# An antibody Fv against a Clostridiaceae 2'-5' RNA ligase

## The starting interface

The starting design was an antibody Fv modelled against a 2'-5' RNA ligase from Clostridiaceae. Its long CDR-H3 lay across the target's strands and neighboring loops, with the other loops gathered around it.

Target sequence: MKYYLVALFDKDSYSFVESIQKNICKKYKLYRKLPVLHITLEVIDDPDIDKLDKIVSDVMKPYKRFRVELNGVICFDPPYKSVNLKVENKGYITRLVRHINENLKIHHFKVREDINNWDLHVSLASTNYAIRKWSTDEYRIACENTRNANPKKVARIDRLELWKPINNKKTMTVKSFSLKEY

Starting design: VH: QVQLVQSGAEVKKPGSSVKVSCKASGGDTDNLRIGWVRQAPGQGLEWVGSVNISRLKTNYARKFQGRVTITADKSSNIAYMELTSLRFEDTAVYYCARVGRLAGSHGLSPPSQVFYVWGQGTTVTVSS VL: QSALTQPPSASGSPGQSVTISCTGTYNDFGDDYTVSWYQQHAGKVPKLMIFENNQRLSGVPDRFSGSKSGNTASLTVSGLQAEDEADYYCSSFEWTSSENVFGGGTKLTVL

Modelled complex:
């Protein structure tokens, strides 16, 4: 089973991103319930959860609540047809992603290879788990409109969570890692 | 719509090198990734390596590591594959293809890649 | 040893259904990887047909369907037509090593 280590926004930052998500997803009727907005930091195959918890907690000790720069749009081309906010690959988030990946590899976890070749993003809309598969034309229009809006925000991350690959807010979170204010 | 156009056929001697080009045009080329796949006569498909043209990041199949170099020119959207120390068994059609990539976001599939737009192929013949 | 194992050939008469298998040798072939399918007519370039196990690419007829159960993926072609005669390749991406793997291919003959 694959687990997802994700960064989550504070309330105000979440509201900004959610307004963009709602505009796209409701216009094209893609979801019955909107997916939880997040930044995926790592994907782990069949982890020892208790060992993973200890490693991630230790890596996070020097990290406090931090900012990420949301700067425009990444649209993944067909076949996936997804519209995403670009997360700038700099600052604390870049170091955190690298440190987590390196420490998990040293402890023989199955994680992503070539971590520097993975784009940081917030998924706004995609065909995966959607109740309706949008057309290529709808996707291109949505991508172009979102690019022309050129969304920008300095958003705040206040916690990490480890998720199961299920779309159920009550049961998807396995572990939670709060970030300190100071 | 993205289109991929490759350089022409090549005839090479054993021990020499070949460099094949792949130009991407049309459509959205932001974050463009190109993979190289070869097919020897009467044989199946075999991945050689890939490049992210926008980031200039490469990765190679283990079988070809040490003999293949993949490069790109970001300003022209051209990817190159150079194969050195050519052998008779390197005789093949060499395809470039646009890589579609799924990063493994939550609620979704594992990280995955596909080759969804293909160039016309470049025949490389190694003969003495 | 990595391999996606396909039968070297398959055949069927027009109107019949044919299933082509793709069996992984990785321990994690089950839920940990997704499979894609490519069609290649003789002398032509490969064409992506199915991705994410069962998602048809836009423009692919719905008589092509994909599935995956355990370590075996399947491509089913129903209502077989003469133009379905081609080579079919399964493929997967091993994301923990960044390796793209193809099956050996299956030559589908329409009788």
């Amino acid at each position: 089973m694959k687990y997802y280590l994700v960064a989550l926004f504070d309330k105000d930052s979440y509201s900004f991103v959610e307004s963009i998500q709602k505009n796209i997803c409701k216009k094209y009727k893609l979801y019955r319930k909107l997916p939880v907005l997040h930044i995926t930091l790592e994907v782990i195959d069949d982890p020892d959860i208790d060992k993973l918890d200890k490693i991630v907690s230790d890596v996070m000790k020097p990290y406090k609540r931090f900012r990420v720069e949301l700067n425009g749009v990444i649209c993944f081309d067909p076949p996936y047809k997804s519209v995403n906010l670009k997360v700038e690959n700099k600052g604390y988030i870049t170091r955190l992603v690298r440190h987590i990946n390196e420490n998990l590899k040293i402890h023989h976890f199955k994680v992503r290879e070539d971590i520097n070749n993975w784009d940081l993003h917030v998924s706004l809309a995609s065909t995966n788990y959607a109740i309706r598969k949008w057309s290529t034309d709808e996707y291109r229009i949505a991508c172009e409109n979102t690019r022309n809006a050129n969304p920008k925000k300095v958003a705040r991350i206040d916690r990490l969570e480890l998720w199961k690959p299920i779309n159920n807010k009550k049961t998807m979170t396995v572990k939670s890692f709060s970030l300190k204010e100071y | 719509q993205v289109q991929l156009v490759q350089s022409g056929a090549e005839v090479k001697k054993p021990g020499s090198s070949v460099k094949v080009s792949c130009k991407a045009s049309g459509g959205d080329t932001d974050n463009l990734r190109i993979g190289w796949v070869r097919q020897a006569p009467g044989q199946g498909l075999e991945w050689v390596g890939s490049v992210n043209i926008s980031r200039l990041k490469t990765n190679y199949a283990r079988k070809f590591q040490g003999r293949v170099t993949i490069t790109a020119d970001k300003s022209s959207n051209i990817a190159y594959m150079e194969l050195t120390s050519l052998r008779f068994e390197d005789t093949a059609v060499y395809y470039c293809a646009r890589v579609g990539r799924l990063a493994g976001s939550h609620g979704l599939s594992p990280p995955s890649q596909v080759f969804y737009v293909w160039g016309q192929g470049t025949t490389v013949t190694v003969s003495s | 040893q990595s391999a996606l194992t396909q039968p070297p050939s398959a055949s069927g008469s027009p109107g019949q259904s044919v299933t082509i298998s793709c069996t992984g040798t990785y321990n994690d072939f089950g839920d940990d990887y997704t499979v894609s399918w490519y069609q290649q007519h003789a002398g032509k370039v490969p064409k992506l047909m199915i991705f994410e196990n069962n998602q048809r690419l836009s423009g692919v007829p719905d008589r092509f369907s994909g599935s995956k159960s355990g370590n075996t993926a399947s491509l089913t072609v129903s209502g077989l037509q003469a133009e379905d005669e081609a080579d079919y390749y399964c493929s997967s991406f091993e994301w923990t090593s960044s390796e793209n793997v193809f099956g050996g291919g299956t030559k589908l003959t329409v009788l």

All structures and outcomes here were computed by prediction, and none was measured. Numbering runs sequentially along each chain rather than by an antibody scheme. Binder residues are labelled heavy-chain or light-chain, and unlabelled residues are the target's.

CDR-H3 reached Tyr4, His38 and Trp163 with its tip, while its flanks met Trp118 and the loop from Asp77 to Tyr80. CDR-H1 paired with Arg147, CDR-H2 faced Asn117 and Asp119, and CDR-L3 covered Lys2, Val43 and the stretch from Lys110 to Glu113.

## CDR-H3 and its neighbors

Trial 1 combined heavy-chain S105P and S109D with light-chain D32S and W95F. The first serine had grazed His38, the second had hydrogen-bonded to Tyr4 through its backbone, the aspartate had paired with Lys2, and the tryptophan had covered Val43 and its surroundings. The set was predicted to diminish binding. The proline gained packing, but the new aspartate found no stable partner, the Lys2 salt bridge vanished, and the phenylalanine touched only Lys110. Any of those losses could have contributed.

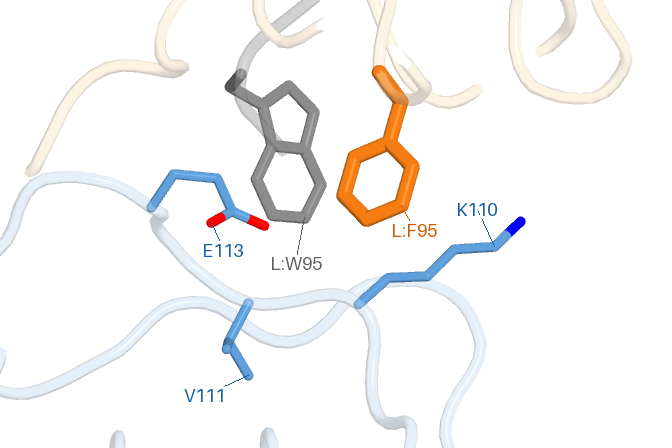
Light-chain W95F near Lys110, Val111 and Glu113, with the old binder laid onto the new pose, the old side chain gray, the new one orange and target residues blue. Throughout, dashed lines are the polar contacts of just the one model drawn; a bond that most other predictions lack is treated as absent in the text.

Trial 2 made heavy-chain G100W and R101L, where the glycine had brushed Tyr80 and the arginine had rested on Trp118. The pair came out far behind the starting design in the prediction. No reliable pose emerged, so crowding by the tryptophan was only a plausible guess.

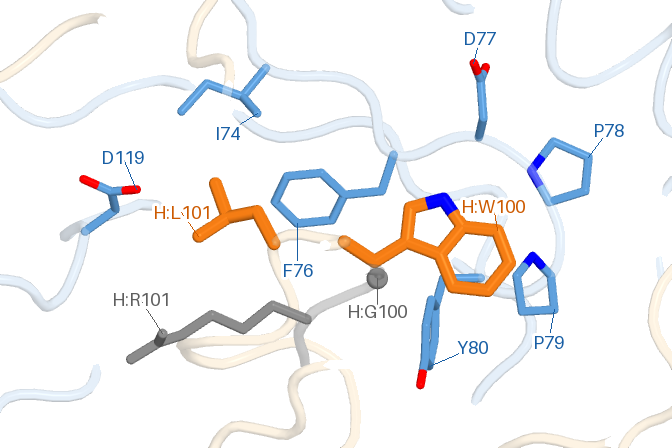
Heavy-chain G100W and R101L beside Phe76, Asp77, Pro79 and Tyr80.

In trial 3, heavy-chain L102G and H106G removed a leucine lying against Tyr80 and a histidine engaging His38, Trp163 and the backbone near Lys164. This variant outperformed the start in silico and became the running best. Both glycines made only glancing contact, but heavy-chain Leu108 now packed against Tyr4 and Trp163. Extra room and flexibility may have let the loop settle differently.

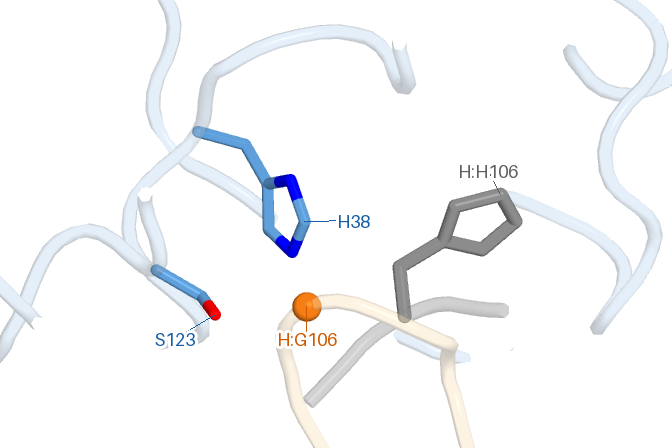
Heavy-chain H106G near His38 and Ser123, with the old binder laid onto the new pose.

Trial 4 brought heavy-chain R98Q, V99G and L108I together with light-chain S98N. The arginine had paired with Asp77, the valine had lacked a steady partner, the leucine had lain against Tyr4 and Trp163, and the serine had contacted Glu113 and Asp114. The combination was computed to be strongly unfavorable. Without a trustworthy pose the cause stayed open, though losing the charge pair or loosening the loop's base were candidates.

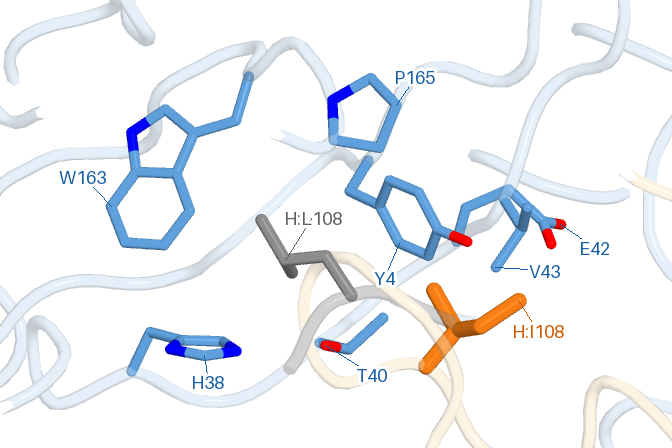
Heavy-chain L108I near Tyr4, His38, Trp163 and Pro165, with the variant laid onto the earlier design's pose.

Trial 5 tried heavy-chain G100A and R101S. The glycine still skimmed Tyr80, while the arginine now engaged Asp114, Asn117 and Trp118. These mutations were predicted to boost binding and were carried forward. The alanine packed against Tyr80, the serine made little contact, and heavy-chain Lys57 took over the salt bridge to Asp114. A methyl group may have suited a space too tight for tryptophan, although neither mutation was tested alone.

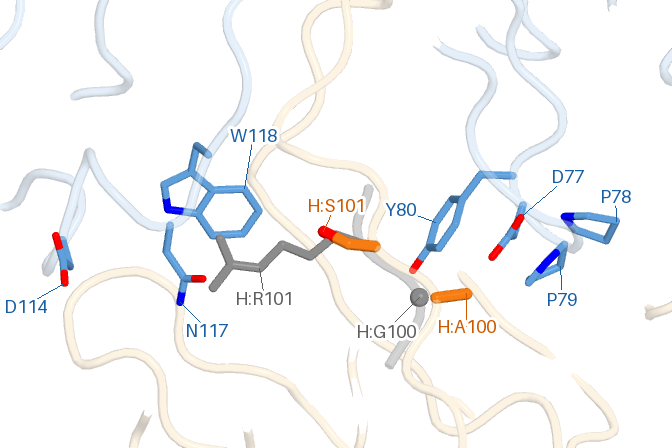
Heavy-chain G100A and R101S among Tyr80, Asp114, Asn117 and Trp118.

## The heavy-chain and light-chain rim

Trial 6 paired heavy-chain R55K with the reversion A100G. The arginine had contacted Asn116 and Asp119, and the alanine had leaned on Tyr80. The variant underperformed the running best in silico. Lysine preserved the Asp119 salt bridge but lost the hydrogen bond to the Asn116 backbone, while glycine gave up the Tyr80 packing. Either loss might have mattered.

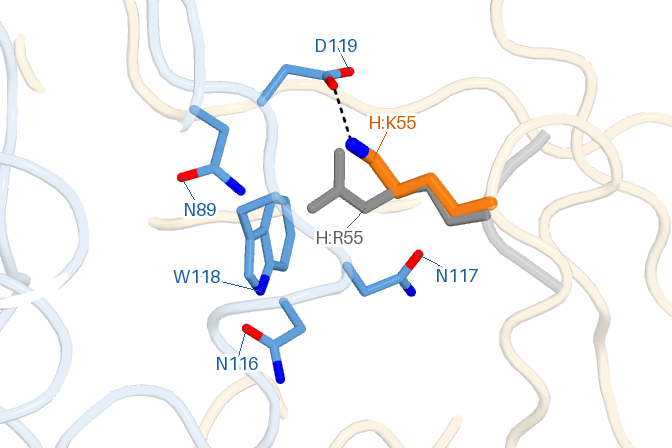
Heavy-chain R55K near Asn116, Asn117 and Asp119.

Trial 7 introduced heavy-chain K57S, G106A and L108T with light-chain L57T. The lysine had paired with Asp114, the glycine had hovered near His38, and the leucines had packed against Tyr4 and Trp163, and against Pro79, respectively. The set came out behind in the prediction. The serine hydrogen-bonded to Asp114 and the alanine gained contacts, but both threonines surrendered the leucines' packing. Reduced hydrophobic coverage was a likely cost.

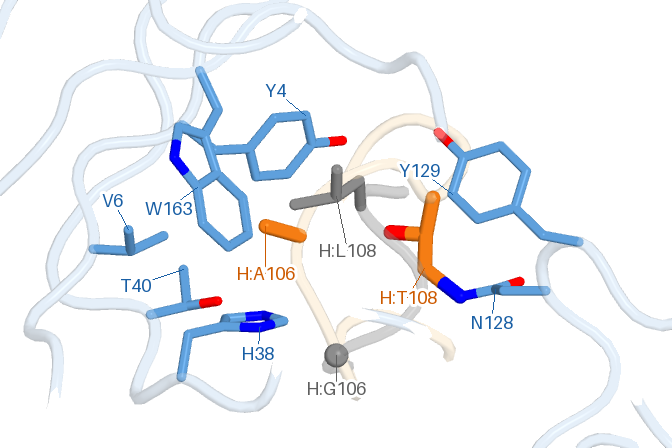
Heavy-chain L108T and G106A near Tyr4, His38, Asn128 and Trp163.

In trial 8, heavy-chain D28Q, L108A and Y116Q accompanied light-chain L57Y. The aspartate had paired with Arg147, the heavy-chain leucine had covered Tyr4 and Trp163, and the tyrosine and light-chain leucine had met Pro79. Predicted binding was sharply diminished. The Arg147 salt bridge disappeared, the alanine touched Asn128 and Tyr129 without reaching Trp163, and heavy-chain Gln116 traded ring packing for a hydrogen bond to the Pro78 backbone. The new tyrosine kept contact with Pro79, so lost packing elsewhere seemed a likelier explanation.

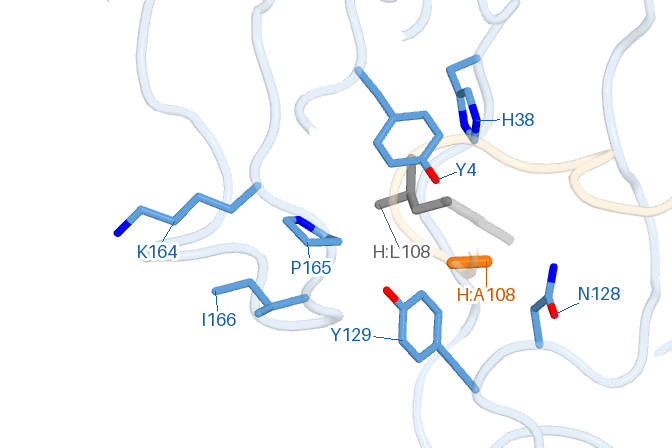
Heavy-chain L108A near Tyr4, Asn128, Tyr129 and Pro165.

## CDR-L3 and the aromatic contacts

Trial 9 joined heavy-chain A103V, at an alanine touching Phe76 and Trp118, with light-chain W95F, at the tryptophan spanning Lys2, Val43 and Arg112. The pair was computed to be roughly neutral and was not kept. Valine still met Trp118, and phenylalanine retained most of the tryptophan's contacts, including the backbone bond to Glu113. The smaller ring appeared sufficient here.

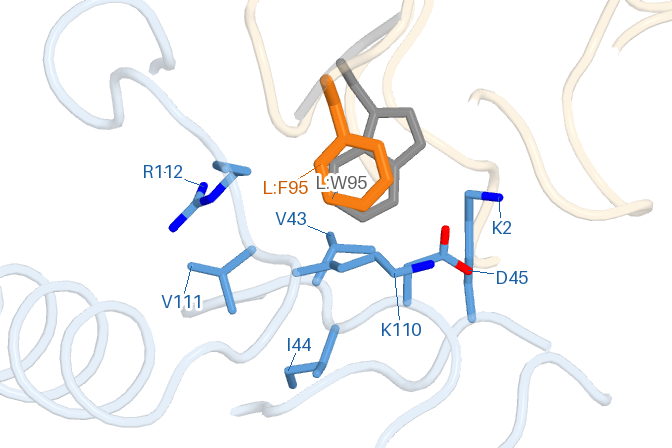
Light-chain W95F against Lys2, Val43, Asp45, Val111 and Arg112.

Trial 10 again used light-chain W95F, now with heavy-chain S112I, at a serine that had hydrogen-bonded to Tyr80. This pairing underperformed badly in silico. The phenylalanine sat much as in trial 9, while isoleucine replaced the hydrogen bond with packing. Suspicion therefore fell on the isoleucine, a bulky group where a small hydroxyl had fitted.

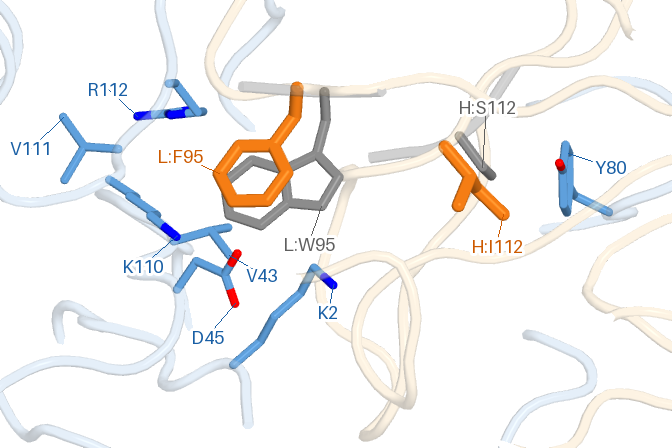
Light-chain W95F and heavy-chain S112I with Lys2, Val43, Tyr80 and Arg112.

Trial 11 made light-chain L57F and S98L, replacing a leucine on Pro79 and a serine hydrogen-bonded to Glu113. The mutations were predicted to diminish binding greatly. Both new side chains still touched those partners, but the Glu113 hydrogen bond was gone, as were some heavy-chain bonds to Asn117. Leucine was probably a poor neighbor for a carboxylate, though the contacts hardly explained so large a drop.

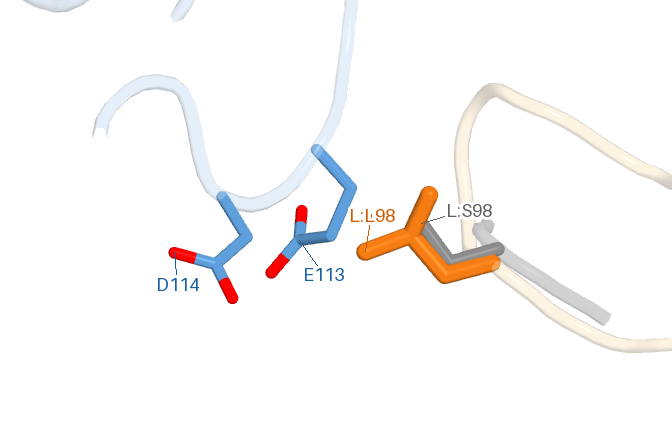
Light-chain S98L beside Glu113 and Asp114.

Trial 12 combined heavy-chain L108M, at the leucine among Tyr4, Trp163 and Pro165, with light-chain F93E, at a ring resting on Trp118. The variant finished far behind in the prediction. Methionine kept Trp163 but lost Tyr4 and Pro165, and glutamate found no lasting partner. Replacing aromatic packing with an unpaired charge was plausibly costly, though the methionine may have shared the blame.

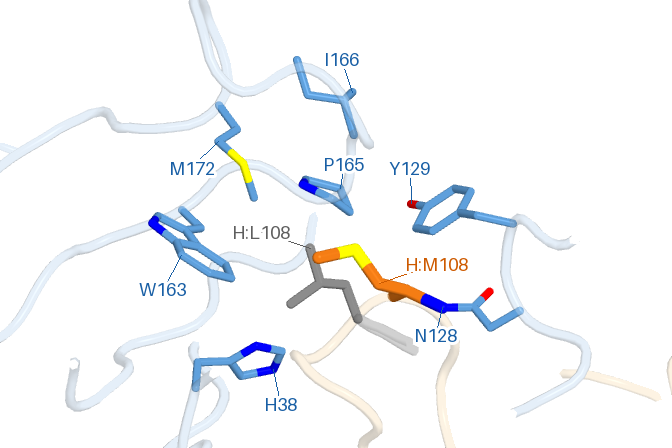
Heavy-chain L108M near Asn128, Tyr129, Trp163 and Pro165.

## CDR-H1 and the surrounding loops

Trial 13 tested heavy-chain D28G and G106D, at the aspartate paired with Arg147 and the glycine near His38. Predicted binding was essentially unchanged, and the running best stood. The new glycine left the target, while the new aspartate hydrogen-bonded to Asn128 and, through its backbone, to His38. Either the salt bridge contributed little or the changes cancelled.

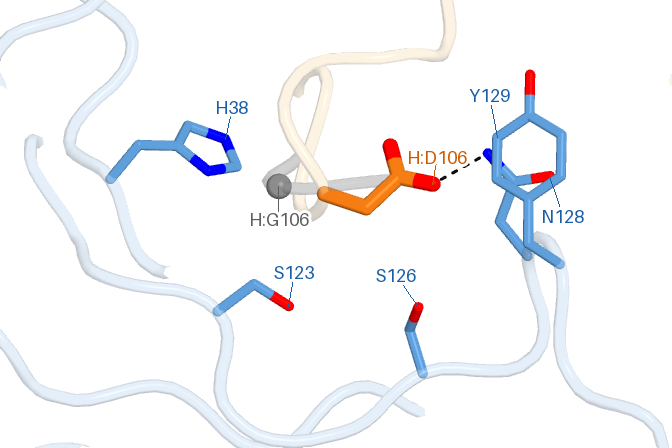
Heavy-chain G106D near His38, Ser123 and Asn128.

Trial 14 combined heavy-chain D28F, K57N and P110T with light-chain W95F. The aspartate had paired with Arg147, the lysine with Asp114, and the proline and tryptophan had both touched Lys2. The set was computed to be favorable and became the running best. Heavy-chain Phe28 packed against Cys75, Tyr139, Cys143 and Arg147, the asparagine hydrogen-bonded to Asp114, and the threonine added a backbone bond to Tyr4. The light-chain ring kept most of its contacts. Both the added packing and a backbone amide hydrogen, which proline lacks, could have helped, but neither was isolated.

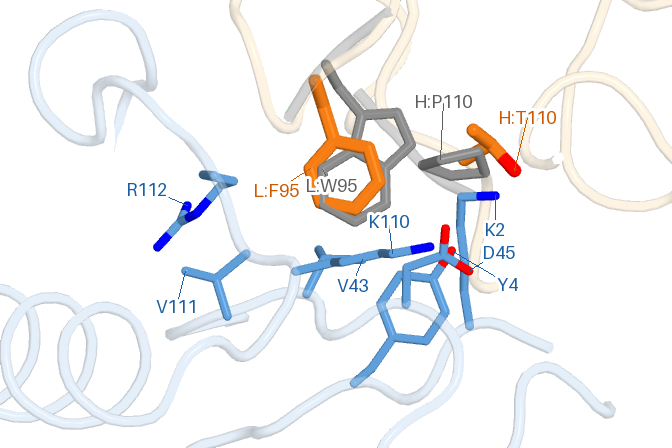
Light-chain W95F and heavy-chain P110T near Lys2, Tyr4, Val43 and Arg112.

Trial 15 made heavy-chain D30Y, at an aspartate paired with Arg147, and light-chain T96Q, at a threonine touching Lys110. The pair was computed to be highly unfavorable. Glutamine kept Lys110 and gained a backbone bond to Glu113. Tyrosine met Ile74, but the salt bridge vanished and heavy-chain Phe28 lost Cys75 and Tyr139. The aspartate may have held CDR-H1 in place.

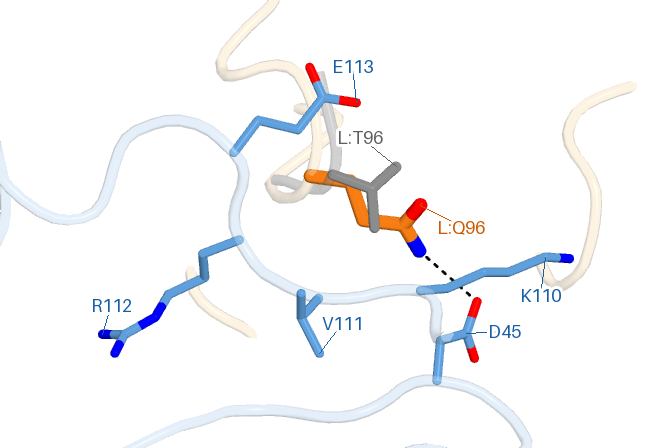
Light-chain T96Q near Lys110, Val111 and Glu113.

## The interface as a whole

The best design came from trial 14 and far outperformed the start in silico, with a confidently modelled interface. It carried heavy-chain D28F, K57N, G100A, R101S, L102G, H106G and P110T, plus light-chain W95F.

Final design: VH: QVQLVQSGAEVKKPGSSVKVSCKASGGFTDNLRIGWVRQAPGQGLEWVGSVNISRLNTNYARKFQGRVTITADKSSNIAYMELTSLRFEDTAVYYCARVASGAGSGGLSTPSQVFYVWGQGTTVTVSS VL: QSALTQPPSASGSPGQSVTISCTGTYNDFGDDYTVSWYQQHAGKVPKLMIFENNQRLSGVPDRFSGSKSGNTASLTVSGLQAEDEADYYCSSFEFTSSENVFGGGTKLTVL

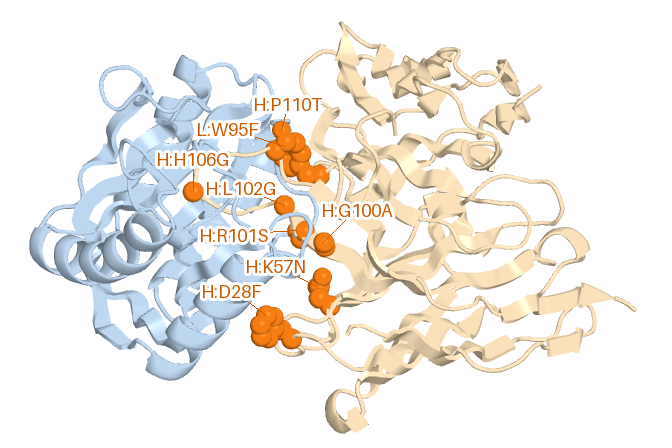
The whole final complex, with the target pale blue, the binder pale orange and side chains that differ from the start as orange spheres.

Since mutations always came in groups, the preferences at single positions remained inferences. The predictions favored small residues at heavy-chain positions 100 to 102 and 106, with heavy-chain Leu108 against Tyr4, Trp163 and Pro165. They favored aromatic rings at heavy-chain 28 by Tyr139, heavy-chain 116 on Pro79, light-chain 93 on Trp118 and light-chain 95 over Val43.

Around that packing, the favored designs kept heavy-chain Asp30, Arg55 and Arg98 opposite Arg147, Asp119 and Asp77, along with heavy-chain Ser112 at Tyr80 and light-chain Ser98 at Glu113. The predictions argued against bulky hydrophobic replacements for those serines, a large ring at heavy-chain 100, a charge at light-chain 93, and shortening heavy-chain Leu108.